User: Which surface does this minibinder cover on the STAS/SEC14 domain-containing protein from Hymenobacter sp. CRA2?

Target: MVNLRATFEQVLRMLVRQGTGKVLIDRRLLHAMSEEEQQWITTQWLPRAMAEGGYRYAAWLPSRNVMTRLAAQQVVARVASRGPVYRLCETEAEAIAWLSSQP

Starting binder: MNSFLFIRIMNDDPDEPTFELGLIQNGDKPRPRKFLRISKDSSGNYRVAILDPDGNVLDERTVTELPEDIFLRLLDELQ

The predicted pose of the binder on its target:
Amino acid sequence: MVNLRATFEQVLRMLVRQGTGKVLIDRRLLHAMSEEEQQWITTQWLPRAMAEGGYRYAAWLPSRNVMTRLAAQQVVARVASRGPVYRLCETEAEAIAWLSSQP
Amino acid sequence: MNSFLFIRIMNDDPDEPTFELGLIQNGDKPRPRKFLRISKDSSGNYRVAILDPDGNVLDERTVTELPEDIFLRLLDELQ
């Protein structure tokens, strides 16, 4: 999973560079993600993304895999007060419209 | 102008995801957008590619590690 963590560090650099704090996350082709990596994202990466990267809004295109979608929703619920404002969207157009409407 | 980071995560193997990173711009945007794709090849090396909006590969490199400075350069091209 070195690829995932290295990529997420680069996403943090992009967040800092862009400064808008708005992210569209497309997980429609994500079949599964390991519990270890989900834990790293929520406990190690996410606090830094919010504090250093200004991460505020996440529009989410959910996985078509039911178990993966349910696992992700449980993680989001667990960190809700300590994470970005997030929105489940069915299409890219819906996600863009929602993100555009945020401050 | 209101821009958003785009992240697409794809896999069949949870330990070997492919990522596509880019910017989505809303409003008047005369410049084309490019995407950065990061994946692992069969030899265990990283493939880093720049794609146009239609998915054509504009440039591609294979590296043993993801270099930090390549992202700074690609960020400029993604804008």
């Amino acid at each position: 999973m070195v690829n995932l963590r290295a990529t997420f560090e680069q996403v943090l650099r992009m967040l800092v560079r862009q400064g808008t704090g708005k992210v569209l996350i497309d997980r429609r082709l994500l079949h599964a993600m390991s519990e270890e990596e989900q834990q790293w994202i929520t406990t190690q990466w996410l606090p830094r993304a919010m504090a250093e990267g200004g991460y505020r809004y996440a529009a989410w295109l959910p996985s078509r895999n039911v178990m993966t979608r349910l696992a992700a929703q449980q993680v989001v619920a667990r960190v809700a007060s300590r994470g970005p404002v997030y929105r489940l969207c069915e299409t890219e157009a819906e996600a863009i419209a929602w993100l555009s409407s945020q401050p | 102008m209101n821009s958003f980071l785009f992240i697409r995560i794809m896999n069949d193997d949870p330990d070997e995801p492919t990522f596509e990173l880019g910017l989505i711009q809303n409003g008047d945007k005369p410049r084309p957008r490019k995407f950065l794709r990061i994946s692992k090849d069969s030899s265990g090396n990283y493939r880093v590619a720049i794609l146009d909006p239609d998915g054509n590969v504009l440039d591609e490199r294979t590296v043993t590690e993801l270099p930090e400075d390549i992202f700074l350069r690609l960020l400029d091209e993604l804008q």

Advisor: It covers the target's first helix, the neighboring strand from K22 to D26 with its following loop, and part of the last helix. The binder's first strand pairs with that target strand, while its second strand and helix lie against the target's first helix. All structures and binding effects here are computed, not measured.

User: The first candidate is Y46F, in the binder's fourth strand. What happens?

Advisor: Predicted binding is essentially unchanged, so the starting design remains the incumbent, the best so far. Either ring rests against target N3, suggesting that the hydroxyl contributes little.

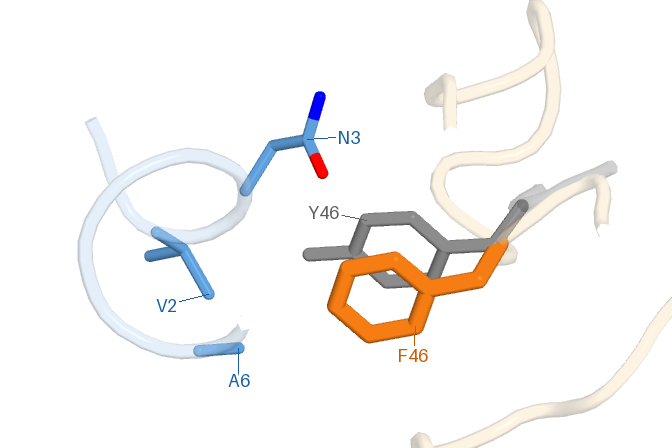
Y46F near target V2, N3 and A6, with the old side chain gray, the new one orange and target residues blue. Only one of the repeated predictions is pictured each time, with dashes for its possible hydrogen bonds; the text goes by what most predictions agree on, which may be fewer bonds.

User: What about M1S+E68S+F71M?

Advisor: The modelled interface improves, making this the incumbent. In the binder's helix, M71 keeps phenylalanine's contact with target Q10, while S68 gives up glutamate's faint contacts. Position 1 has no lasting contact either way. Elsewhere, binder L23 reaches target M14, and binder R31 forms a salt bridge with target E92. No single mutation can take the credit.

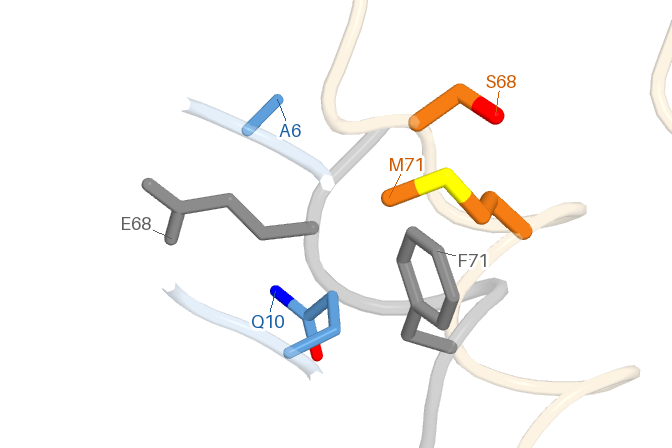
F71M and E68S near target A6 and Q10, with the old binder overlaid on the new pose.

User: And I38Y, in the third strand?

Advisor: Computed binding goes down. Isoleucine only grazes target T7, whereas tyrosine presses against it and forms a hydrogen bond. However, binder L5, L21 and L23 lose contacts along the same target helix, so the larger ring may disturb the surrounding fit.

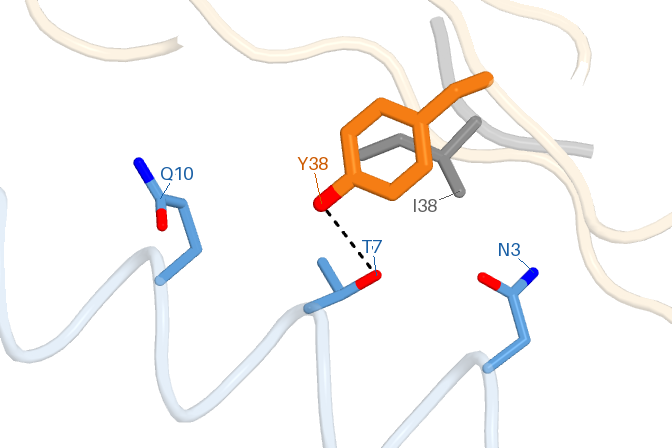
I38Y beside target N3, T7 and Q10.

User: How does F4I+L75F fare?

Advisor: It is more likely to bind, by the model, and becomes the incumbent. On the first strand, I4 retains phenylalanine's contacts with target K22, I96 and L99 and adds V23 and L24. In the helix, position 75 shifts from target Q10 to the hydrophobic M14. Either change could improve the nonpolar fit, although binder L5 loses some packing.

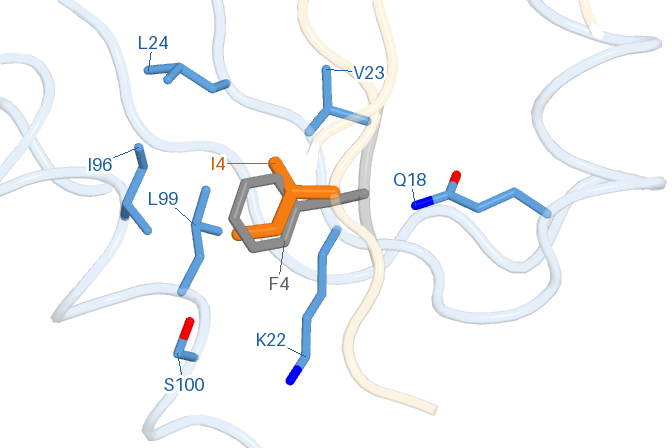
F4I among target K22, V23, L24, I96 and L99.

User: What does L66D do, in the loop before the helix?

Advisor: Predicted binding is reduced. Leucine lies against target A6 and Q10, and its backbone hydrogen-bonds to Q10. Aspartate keeps only a glancing contact with A6, probably because a short, charged side chain covers this patch poorly.

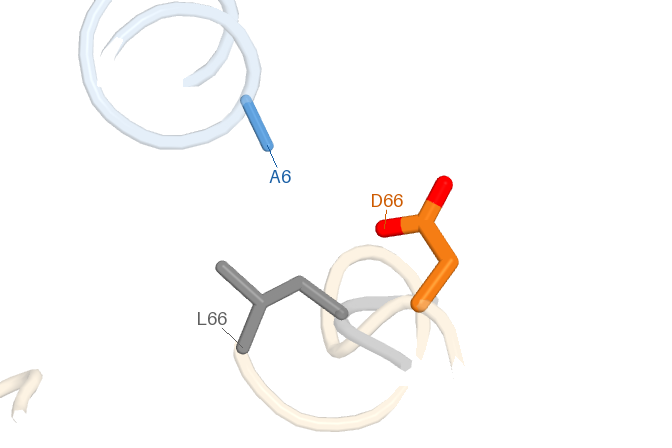
L66D near target A6, with the old binder overlaid on the new pose.

User: How about N2M+T18V?

Advisor: The pair is predicted to be tolerated, and the incumbent stays. Near the binder's N-terminus, methionine settles against target S100, which asparagine only brushes. On the second strand, valine drops threonine's faint contact with target N3. Both positions appear peripheral.

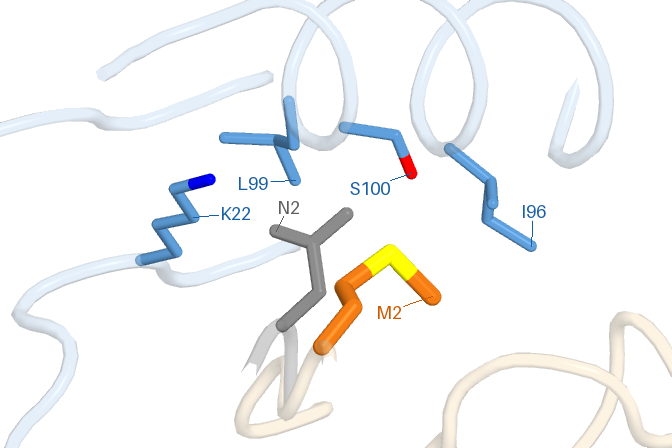
N2M near target K22, I96, L99 and S100.

User: And L66I+L72T?

Advisor: The modelled interface deteriorates. I66 still meets target A6 but loses Q10, including the backbone hydrogen bond. In the helix, threonine scarcely reaches target M14 and R17, where leucine covers both along with R13. Either loss could be responsible.

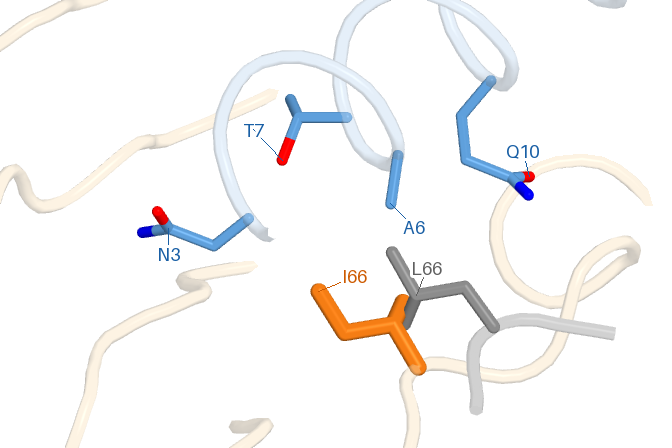
L66I beside target N3, A6, T7 and Q10.

User: What comes of R61M+F75I?

Advisor: This candidate is less likely to bind, by the model. Position 61, in the fifth strand, stays clear of the target. I75 still touches target M14, but binder L66 and L72 lose packing on that helix. The ring may support its neighbors better, though an indirect effect of R61M remains possible.

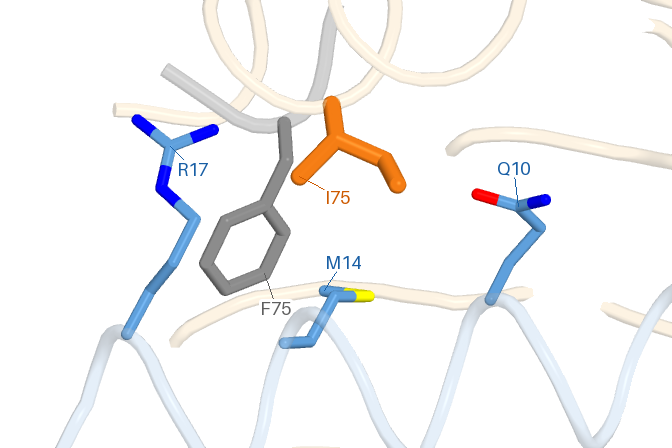
F75I facing target Q10, M14 and R17.

User: What about I4Y+N11W?

Advisor: Computed binding goes down sharply. Y4 keeps most of isoleucine's contacts but misses target V23. Just past the first strand, N11 hydrogen-bonds to the backbone of target H31 and A32. Tryptophan loses the A32 bond while wedging against target L4, L30 and M33. The extra bulk may strain the fit at either site.

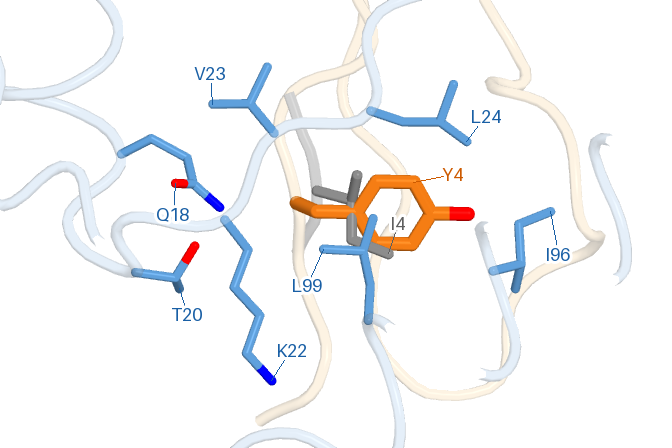
I4Y among target K22, V23, L24, I96 and L99.

User: How does L5A+I38M+F75L turn out?

Advisor: Predicted binding is greatly reduced. A5 preserves the strand pairing and touches target M14, but loses leucine's contact with L15. M38 leans on target T7, and L75 touches target Q10, R13 and M14. Binder N11 also loses its bond to target H31. A cavity at position 5 is plausible, but the mutations cannot be separated.

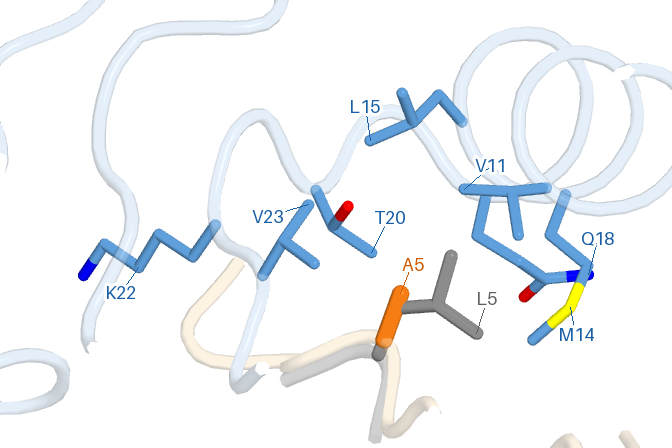
L5A near target V11, M14, L15 and V23.

User: And S3D, just before the first strand?

Advisor: Computed binding holds about level, leaving the incumbent in place. The backbone hydrogen bond to target T20 persists, while the one to Q18 disappears. Serine bonds through its backbone here, which may explain why the side chain matters little.

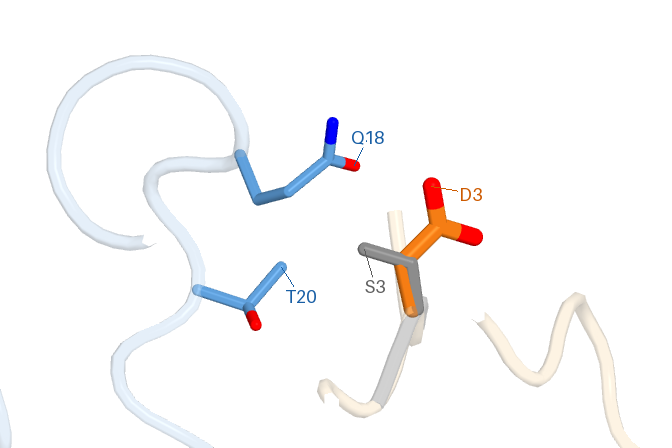
S3D beside target Q18 and T20.

User: What does L72D do in the helix?

Advisor: It is predicted to be advantageous and gives a new incumbent. Leucine lies against target R13, M14 and R17, whereas aspartate forms salt bridges with both arginines. Binder F75 also gains contact with target R17. A negative charge appears to suit this positive patch better than hydrocarbon does.

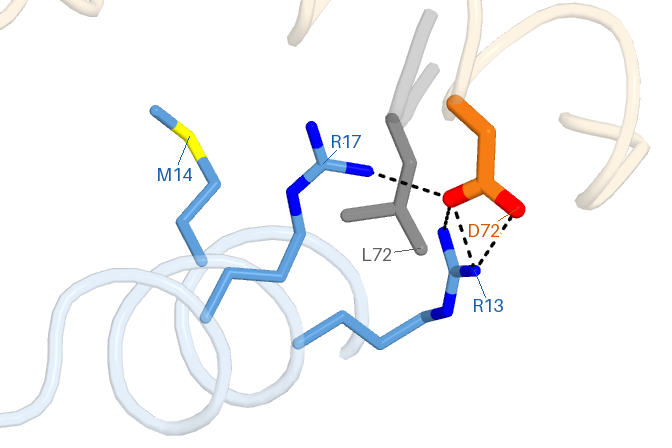
L72D facing target R13, M14 and R17.

User: What about P17L+L23I+Y46F?

Advisor: The modelled interface deteriorates badly. In the loop before the second strand, L17 trades proline's backbone hydrogen bond to target N3 for contact with target L4. I23 skims target Q18 instead of M14, and F46 moves from target N3 and A6 to V2. Binder N11 also loses bonds to target L29 and A32.

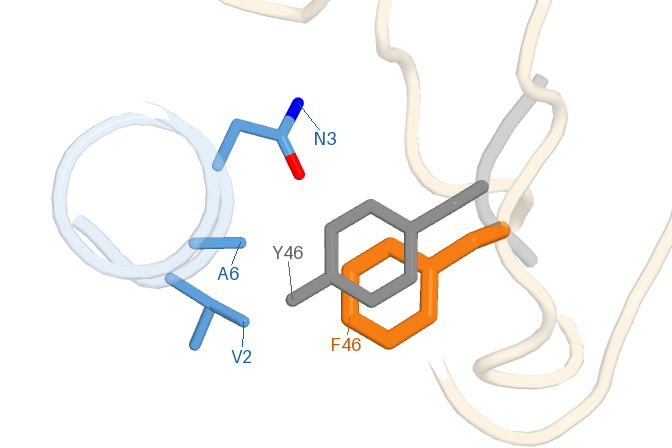
Y46F near target V2, N3 and A6, with the old binder overlaid on the new pose.

User: And P17L alone?

Advisor: It is predicted to be severely damaging, so it could account for the previous result. Leucine reaches target L4 and T7, but the backbone bond from position 17 to target N3 disappears. Binder N11 again loses its pairing with target L29, and binder F19 leaves target N3 and L4. Proline's rigid ring probably shapes the loop that positions both.

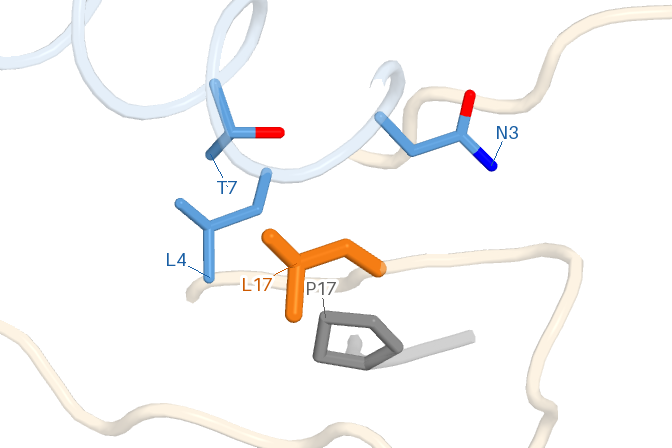
P17L beside target N3, L4 and T7.

User: How does N26P+R33K+Y46F compare?

Advisor: Predicted binding stays about the same, as does the incumbent. Of the loop mutations, P26 adds contact with target I96 and S100, while position 33 remains off the interface. F46 keeps tyrosine's contacts. Binder R8 loses a salt bridge with target E92, perhaps offsetting the new packing.

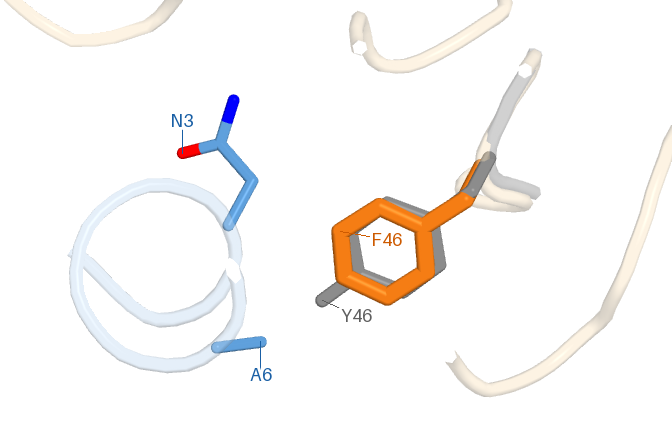
Y46F beside target N3 and A6.

User: What about Y46F alone on this incumbent?

Advisor: Again it is predicted to be tolerated, and it is not carried forward. Both rings cover target N3 and A6, so the hydroxyl still seems dispensable.

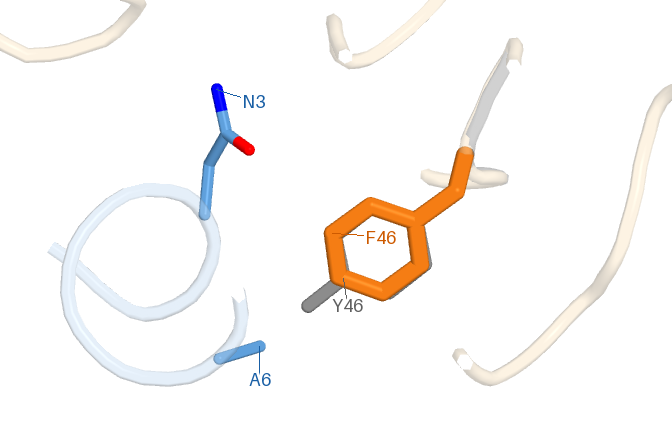
Y46F near target N3 and A6.

User: And L23I alone, on the second strand?

Advisor: Computed binding hardly moves, and the incumbent stands. Isoleucine sits more firmly against target M14 than leucine does, but that brings no clear predicted benefit.

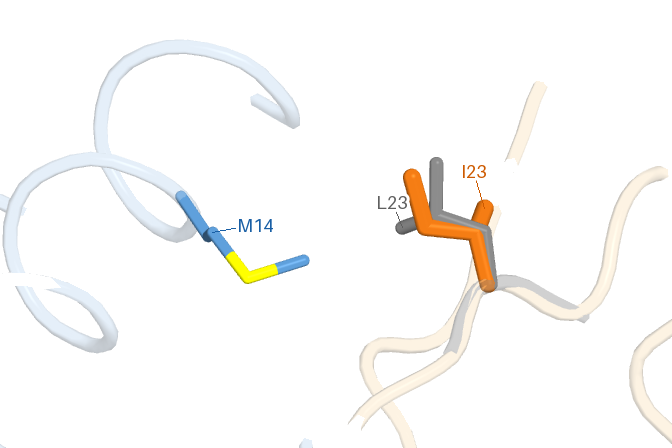
L23I beside target M14.

User: Which design comes out best overall?

Advisor: The one carrying M1S+F4I+E68S+F71M+L72D+L75F. By the model, it is far more likely to bind than the starting design, and its interface is confidently predicted.

Final binder: SNSILFIRIMNDDPDEPTFELGLIQNGDKPRPRKFLRISKDSSGNYRVAILDPDGNVLDERTVTELPSDIMDRLFDELQ

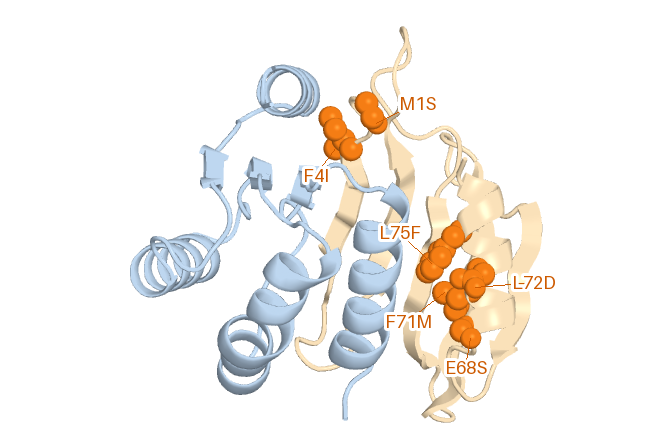
The final complex, with the target pale blue, the binder pale orange and side chains that differ from the start as orange spheres.

User: What does this target want from a binder?

Advisor: The predictions favor a strand that pairs with the target backbone at K22, L24 and D26, carrying hydrophobic side chains such as binder I4, L5 and I7. Beyond it, they favor keeping N11 for hydrogen bonds to the target loop, and P17, which appears to position N11 and F19.

Along the target's first helix, they favor binder L66 against A6 and Q10, and acidic binder residues, D72 and the original D76, facing the R13 and R17 patch. Binder F75 covers target M14, though its support, like that for I4, comes only from combined mutations. Either tyrosine or phenylalanine serves at binder position 46.

The changes to avoid are leucine at binder position 17, aspartate at 66 and tyrosine at 38. Less certainly, the predictions also disfavor alanine at 5 and bulky rings at 4 and 11, since added contacts can come at the expense of the surrounding fit.